# Nanobody substitutions against a bacterial recombinase domain-containing protein

The target is a bacterial recombinase domain-containing protein, possibly just one domain of it.

Target sequence: MKLPYGYVLAGEEIIVHEGKADVVRSIFEYYLVGASLGKIVDMLFAKSIPSPTGNPKWTRAAVDKLLTNKKYIPIVGMKVYLDTQFEKGHRCNVDYDKAGHPRKSTRYQSSSIEME

Starting nanobody, numbered sequentially like the target: EVQLVESGGGQVETGGSLRLSCQASGSIRGILFMAWFRQRPGKEREFVATIASGNGGTTYGSSVKGRFTISRDNAKSTVYLQMNSLKPEDTAVYYCYALGLRGESWGQGTQVTVSS

Computed backbone of the complex, before any changes:
Amino acid sequence: MKLPYGYVLAGEEIIVHEGKADVVRSIFEYYLVGASLGKIVDMLFAKSIPSPTGNPKWTRAAVDKLLTNKKYIPIVGMKVYLDTQFEKGHRCNVDYDKAGHPRKSTRYQSSSIEME
Amino acid sequence: EVQLVESGGGQVETGGSLRLSCQASGSIRGILFMAWFRQRPGKEREFVATIASGNGGTTYGSSVKGRFTISRDNAKSTVYLQMNSLKPEDTAVYYCYALGLRGESWGQGTQVTVSS
């Protein structure tokens, strides 16, 4: 069983690795303040933060995969996670169903979104 | 797979209290967090509260913060939702939720009805 980035085993218990959890929180925060995936990759590289596989530089795909992963809800909270999914849908012009699965949109929705 | 069994739902007057329970069984070692969601009449399912398996960190939806408390008993693999100062708008089906390394699981739901 492979643990997600930010989690480690302590005996038989799965616990949060706080240093990596801070990286996860930063990725979500950068995204929510408007950074592109490429910008986030560049910021991680500038801070010498290796990818989950140990590469010096994250891929955009790895950042994107992290941002959609429900397993980070314990680290960032449900509100941050849900806000991130909404923002991703807004940037990609994609509708989501009740289960959170994306589906193709046939029109722009930027002016019709009611969010606080 | 994880199996979730809710109990403790029922009818209560405005201002009253209820405690919901959710017992997890099966592949419980891999659970990263458990949560309560609810579906109010005519509304989509919404987040209520989360509790992380590792550090026990909790988060709450804004409409219940200060009134509801999520907690757990690790020895019984059980998560609780203490609901105080109940309002008619808290009337909903309450669902237990668990997300683990192998996927997510939902309980069948328990009805909470808050009468005026």
């Amino acid at each position: 069983m492979k643990l997600p980035y930010g989690y480690v085993l302590a005996g038989e218990e799965i616990i949060v690795h706080e240093g990596k959890a801070d990286v996860v929180r930063s990725i979500f925060e950068y995204y929510l303040v408007g950074a592109s995936l490429g910008k986030i990759v560049d910021m991680l590289f500038a801070k010498s933060i290796p990818s989950p596989t140990g590469n010096p530089k994250w891929t955009r795909a790895a950042v994107d995969k992290l941002l959609t992963n429900k397993k980070y809800i314990p680290i960032v909270g449900m509100k941050v996670y849900l806000d991130t999914q909404f923002e991703k849908g807004h940037r990609c012009n994609v509708d989501y169903d009740k289960a959170g699965h994306p589906r193709k949109s046939t029109r722009y929705q930027s002016s019709s979104i009611e969010m606080e | 797979e994880v199996q979730l069994v809710e109990s403790g739902g029922g009818q209560v007057e405005t201002g009253g209290s209820l405690r919901l329970s959710c017992q997890a069984s099966g592949s419980i070692r891999g659970i990263l967090f458990m949560a309560w969601f609810r579906q109010r009449p005519g509304k989509e399912r919404e987040f209520v509260a989360t509790i992380a398996s590792g550090n026990g960190g909790t988060t709450y939806g804004s409409s219940v913060k200060g009134r509801f408390t999520i907690s757990r008993d690790n020895a019984k693999s059980t998560v609780y939702l203490q609901m105080n100062s109940l309002k008619p708008e808290d009337t909903a089906v309450y669902y237990c939720y668990a997300l683990g390394l192998r996927g997510e699981s939902w309980g069948q739901g328990t009805q909470v009805t808050v009468s005026s």

All structures and binding outcomes here are computed predictions, and none has been tested experimentally.

## 1. Position 101

With asparagine in place of Leu101, in CDR3, the nanobody is predicted to associate less readily than the running best, which for now is the starting design. Leucine nestles against target Met1, Leu3, Pro4 and Ile14, and its backbone hydrogen-bonds to target Lys71. Asparagine keeps that bond and adds hydrogen bonds to Lys71 and the Lys2 backbone, but these apparently cannot repay the lost hydrophobic packing.

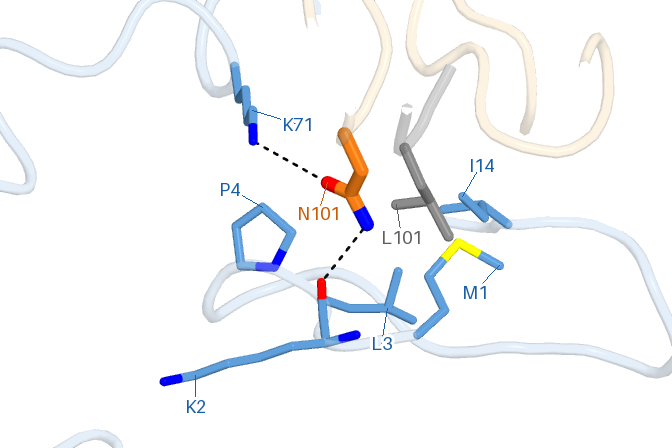
Asparagine in place of Leu101, with the old side chain gray, the new one orange, and target residues including Met1, Lys2, Leu3 and Lys71 blue. Dashes in these pictures mark polar contacts in a single prediction; some don't hold up in repeat predictions, and the text doesn't count them.

## 2. Position 101

Versus the running best, the variant with phenylalanine in place of Leu101 is predicted to bind far worse. The ring reaches target Leu3, Pro4 and Ile14 but loses Met1 and the backbone bond to Lys71. Binder Ala52 gains target Pro74, while binder Leu32 loses Ile14. Being hydrophobic seems insufficient here, and a rigid ring may be the wrong shape.

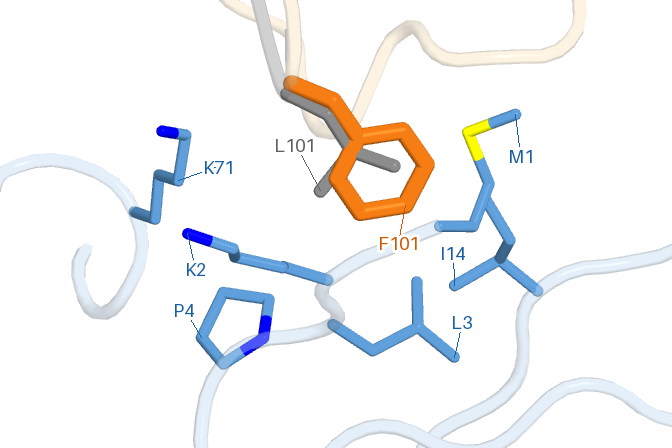
Phenylalanine in place of Leu101, beside target Met1, Leu3, Pro4 and Ile14.

## 3. Position 33

The binder receives tyrosine in place of Phe33, in CDR1, and predicted binding declines. Both rings lie against Ile73 and Pro74 in a target helix, but the pose shifts. The added hydroxyl may sit poorly on this nonpolar surface, though the contacts alone do not show why.

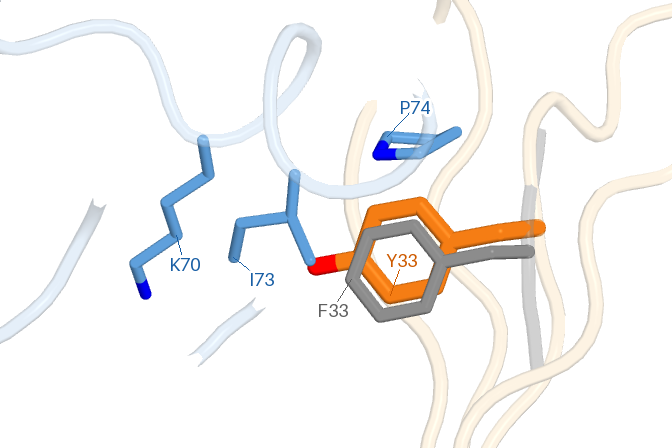
Tyrosine in place of Phe33, near target Lys70, Ile73 and Pro74.

## 4. Positions 29, 33 and 101

Histidine in place of Arg29, methionine in place of Phe33 and aspartate in place of Leu101 together produce much weaker predicted binding. No reliable pose emerges. The variant gives up the arginine that paired with target Glu12, removes the ring from Ile73 and Pro74, and puts a charge where leucine met a greasy patch. Any of these could be responsible.

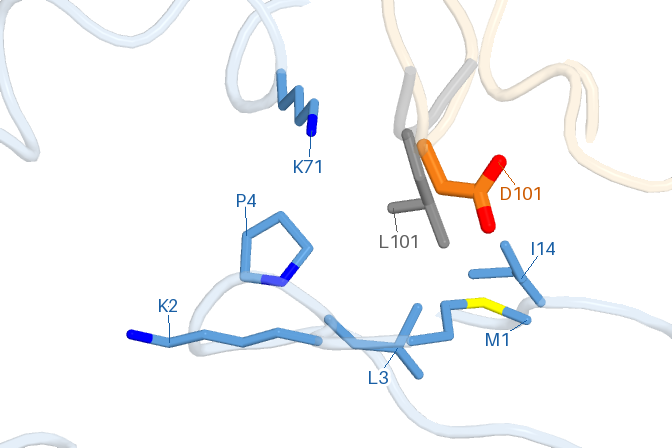
Aspartate in place of Leu101, with target Met1, Leu3, Pro4 and Ile14.

## 5. Positions 30 and 100

With leucine in place of both Gly30 and Gly100, the nanobody is expected to associate far less readily, and it cannot be placed on the target with confidence. These glycines, in CDR1 and CDR3, only graze target Ile14 and Lys71 respectively. Leucine might crowd the interface or alter a loop, but the two substitutions cannot be separated.

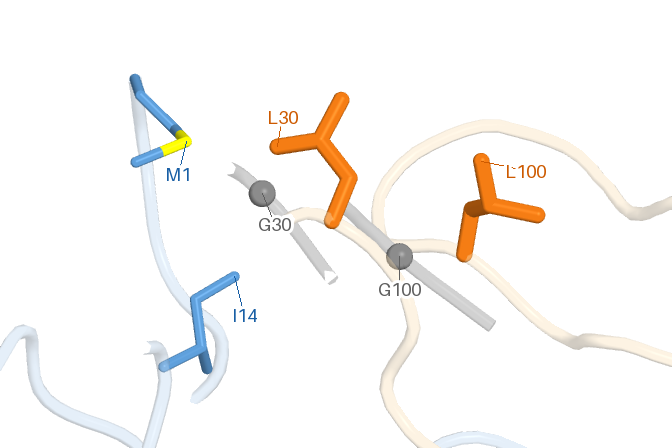
Leucine in place of Gly30 and Gly100, with target Met1 and Ile14.

## 6. Position 32

Versus the running best, the variant with isoleucine in place of Leu32, in CDR1, is predicted to bind better, and it is carried forward. Isoleucine keeps target Tyr7 and Lys71 but lets go of Ile14, while binder Ala52 picks up Pro74. Branching closer to the backbone may seat the loop differently, although the contacts do not clearly explain the gain.

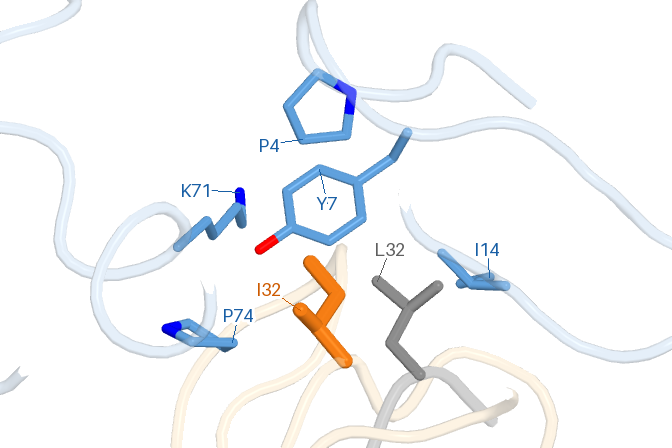
Isoleucine in place of Leu32, among target Tyr7, Ile14, Lys71 and Pro74.

## 7. Position 101

The next substitution is proline in place of Leu101, and predicted binding declines sharply. Of leucine's target partners, Met1, Leu3, Pro4 and Ile14, only Met1 remains. Proline probably lacks the reach and may constrain CDR3. New contacts from binder Ile32 to target Ile14 and binder Phe37 to target Ile113 do not compensate.

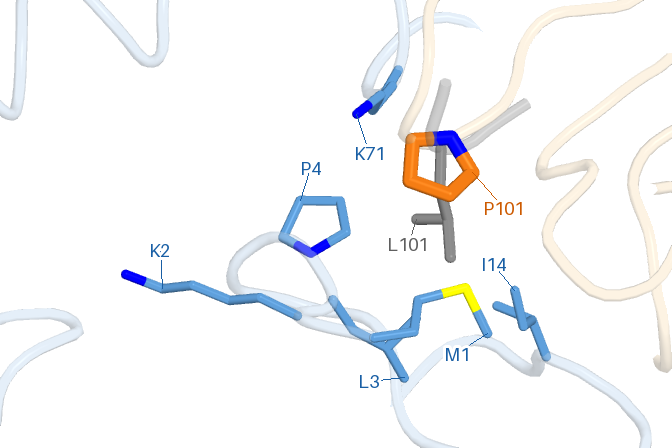
Proline in place of Leu101, beside target Met1, Leu3, Pro4 and Ile14.

## 8. Positions 32, 33 and 55

Alanine in place of Ile32, tyrosine in place of Phe33 and aspartate in place of Asn55 yield much weaker predicted binding, with no dependable pose. Alanine removes most of the side chain that met target Tyr7 and Lys71, and the tyrosine was already unfavorable alone. Asn55, in CDR2, brushed target Ile15, Val16 and Glu18, so aspartate could add repulsion from that glutamate. Each one's share is unknown.

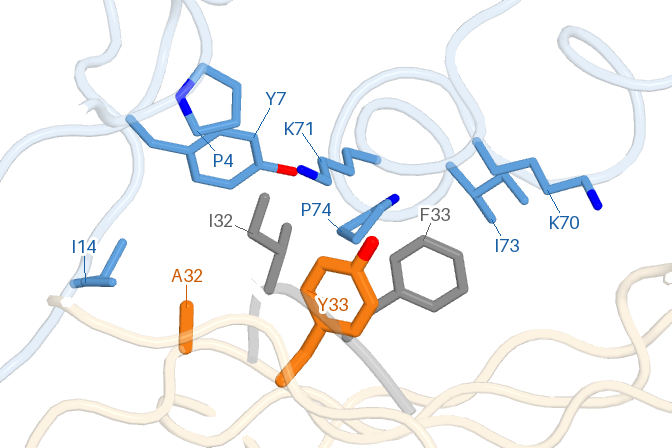
Alanine in place of Ile32 and tyrosine in place of Phe33, with target Tyr7, Lys71, Ile73 and Pro74.

## 9. Positions 30, 32 and 101

With phenylalanine in place of Gly30, tryptophan in place of Ile32 and methionine in place of Leu101, the nanobody is predicted to associate less readily. Phe30 rests on target Ile14, and Trp32 extends beyond target Tyr7 and Lys71 to Pro4, Ile14 and Pro74. However, the pose shifts and Met101 only skims Ile14. Binder Arg29 loses its salt bridge to target Glu12, and binder Phe37 leaves target Met78. The extra CDR1 bulk may gain contacts at its neighbors' expense.

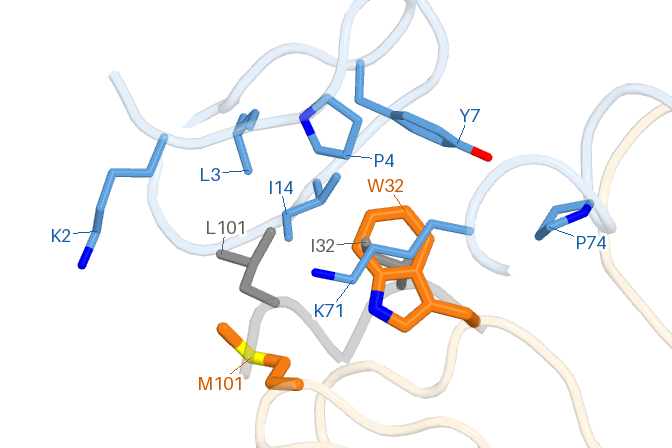
Tryptophan in place of Ile32 and methionine in place of Leu101, around target Pro4, Tyr7, Ile14 and Lys71.

## 10. Positions 52 and 101

Versus the running best, the variant with asparagine in place of Ala52, in CDR2, and methionine in place of Leu101 is predicted to bind far worse. Asn52 still touches target Pro74, and Met101 keeps leucine's hydrophobic partners while adding a backbone bond to target Lys71. Binder Ser62 also gains target Glu114. These contacts do not explain the drop.

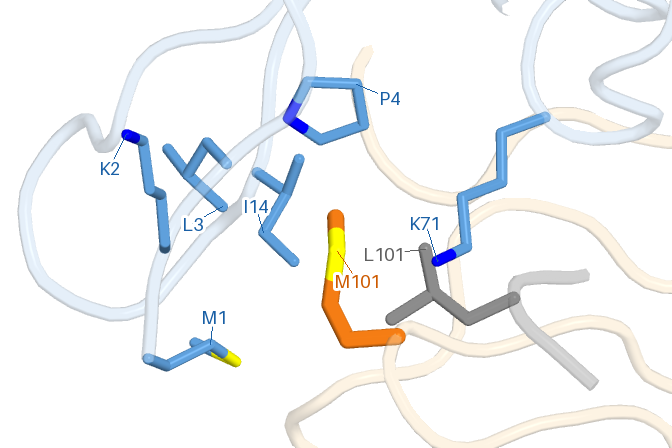
Methionine in place of Leu101, with target Met1, Leu3, Pro4, Ile14 and Lys71.

## 11. Position 99

CDR3 receives aspartate in place of Leu99, and predicted binding falls steeply. Leucine lies along target Lys70 and Lys71, whereas aspartate leaves Lys70 and forms a salt bridge with Lys71. Binder Gly100 gains a backbone bond to Lys71, and binder Ile32 reaches target Pro4 and Ile14, to no avail. Lysines have long hydrocarbon stems, and covering them seems to matter more here than pairing with their charge.

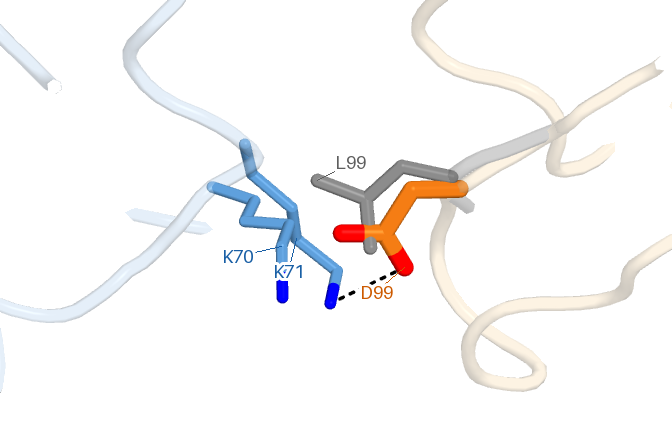
Aspartate in place of Leu99 beside target Lys70 and Lys71, with the old binder overlaid on the new pose.

## 12. Positions 32 and 52

Phenylalanine in place of Ile32 and asparagine in place of Ala52 produce tighter predicted binding, making this the new running best. Phe32 keeps target Tyr7 and Lys71 and adds Pro4 and Ile14. Asn52 stays against target Pro74 and hydrogen-bonds to its backbone, a bond absent in variant 10. Fuller packing and a satisfied polar group are both plausible contributors, but neither is isolated.

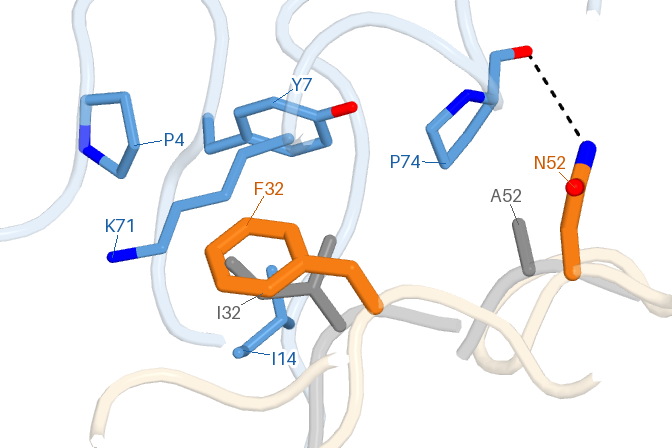
Phenylalanine in place of Ile32 and asparagine in place of Ala52, with target Pro4, Tyr7, Ile14, Lys71 and Pro74.

## 13. Positions 99, 100 and 101

With valine in place of Leu99, alanine in place of Gly100 and methionine in place of Leu101, the nanobody is predicted to associate more readily, and all three are carried forward. Val99 still covers target Lys70 and Lys71, and Ala100 grazes Lys71 as glycine did. Met101 retains target Met1, Leu3 and Ile14 and the backbone bond to Lys71. Binder Glu104 actually loses its salt bridge to Lys70, so the contacts leave the gain unexplained. Given variants 9 and 10, methionine's value may depend on its surroundings.

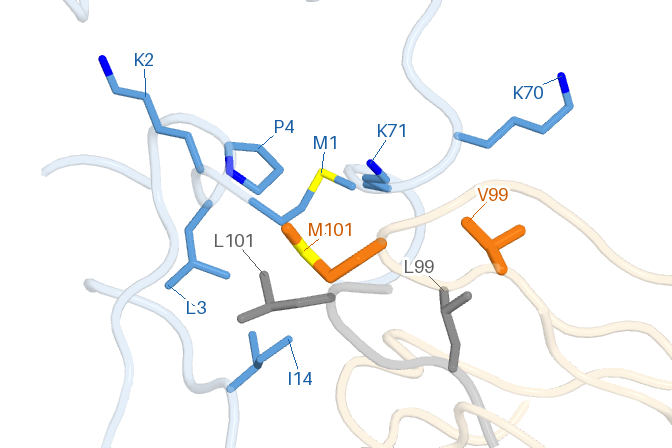
Valine in place of Leu99 and methionine in place of Leu101, near target Met1, Leu3, Ile14, Lys70 and Lys71.

## 14. Positions 28, 30 and 57

The variant with threonine in place of Ile28, serine in place of Gly30 and lysine in place of Gly57 is predicted to bind about as well as the running best, which stays. Binder positions 28 and 57 make no lasting target contact before or after, and Ser30 merely brushes target Ile14, as glycine did. These sites appear peripheral.

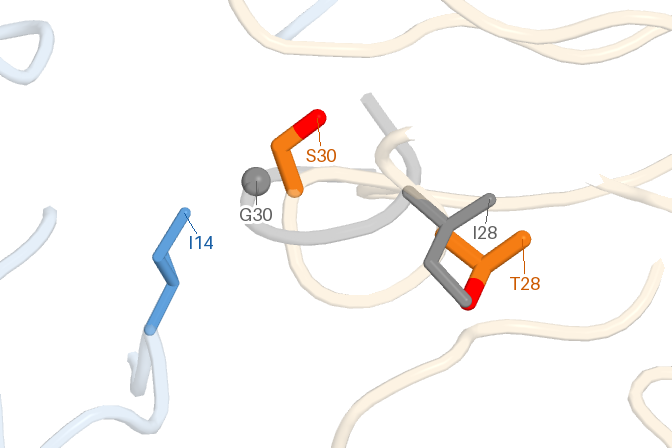
Threonine in place of Ile28 and serine in place of Gly30, with target Ile14.

## 15. Position 52

The binder receives glutamate in place of Asn52, and predicted binding declines sharply. Both side chains touch target Pro74, so the contacts reveal little. Glutamate is longer, charged and unable to donate a hydrogen bond, which may make it a poor neighbor for a proline ring and its backbone carbonyl.

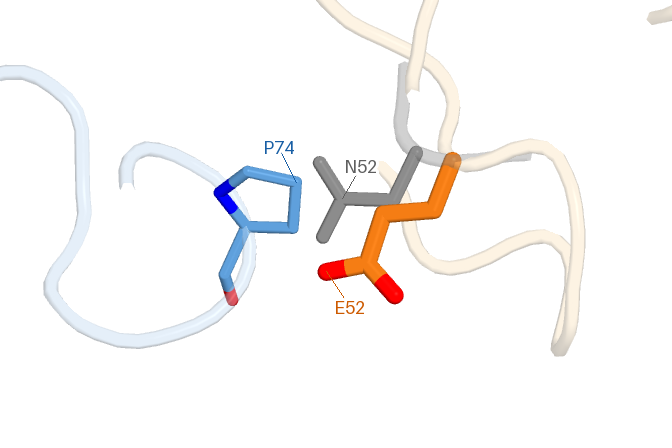
Glutamate in place of Asn52, beside target Pro74.

## 16. Positions 32, 52 and 100

Leucine in place of Phe32, aspartate in place of Asn52 and glycine in place of Ala100 give much weaker predicted binding and no trustworthy pose. Leucine and glycine restore starting residues, giving up the ring that spanned target Pro4, Tyr7, Ile14 and Lys71. Aspartate is a suspect because glutamate also fared badly beside target Pro74, but it is not tested alone.

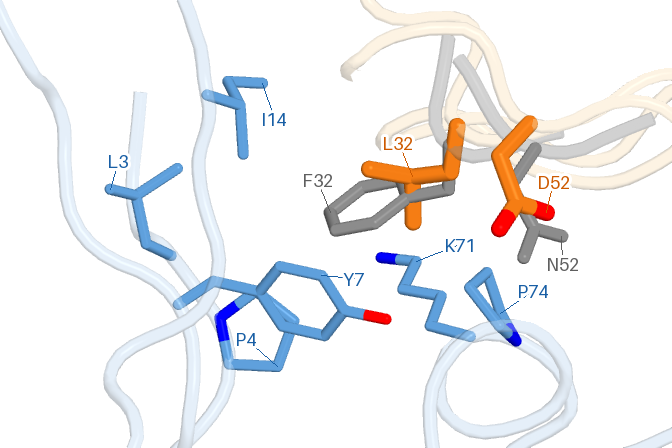
Leucine in place of Phe32 and aspartate in place of Asn52, with target Pro4, Tyr7, Ile14, Lys71 and Pro74.

## What the predictions favor

The best design overall is variant 13, which carries Phe32, Asn52, Val99, Ala100 and Met101. It has a confidently modelled interface and is predicted to bind far better than the start.

Final sequence: EVQLVESGGGQVETGGSLRLSCQASGSIRGIFFMAWFRQRPGKEREFVATINSGNGGTTYGSSVKGRFTISRDNAKSTVYLQMNSLKPEDTAVYYCYAVAMRGESWGQGTQVTVSS

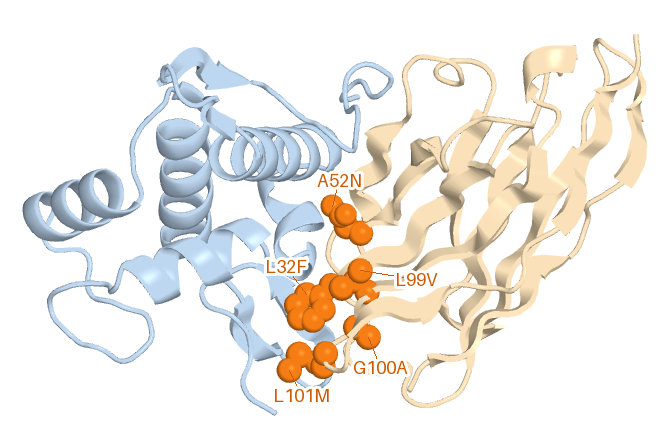
The final complex, with the target pale blue, the binder pale orange and side chains that differ from the start as orange spheres.

The predictions favor well-fitted hydrophobic side chains at the center of the interface. Binder position 32 suits isoleucine or, alongside Asn52, phenylalanine against target Tyr7 and Lys71. Position 33 prefers phenylalanine to tyrosine over target Ile73 and Pro74. Position 99 needs an aliphatic residue along target Lys70 and Lys71. Position 101 wants a flexible nonpolar chain against target Met1, Leu3 and Ile14: leucine or, in the right setting, methionine.

Beside target Pro74, position 52 accepts alanine or, depending on context, asparagine. The binder's framework Phe37 and Phe47 add packing against target Met78, though neither was varied.

The predictions argue against acidic residues at binder positions 52 and 99, and against asparagine, phenylalanine or proline at 101. Bulky residues at 30 and 100 also look risky, although they were tried only in combinations. An extra hydrogen bond or salt bridge is not expected to help when it costs hydrophobic packing.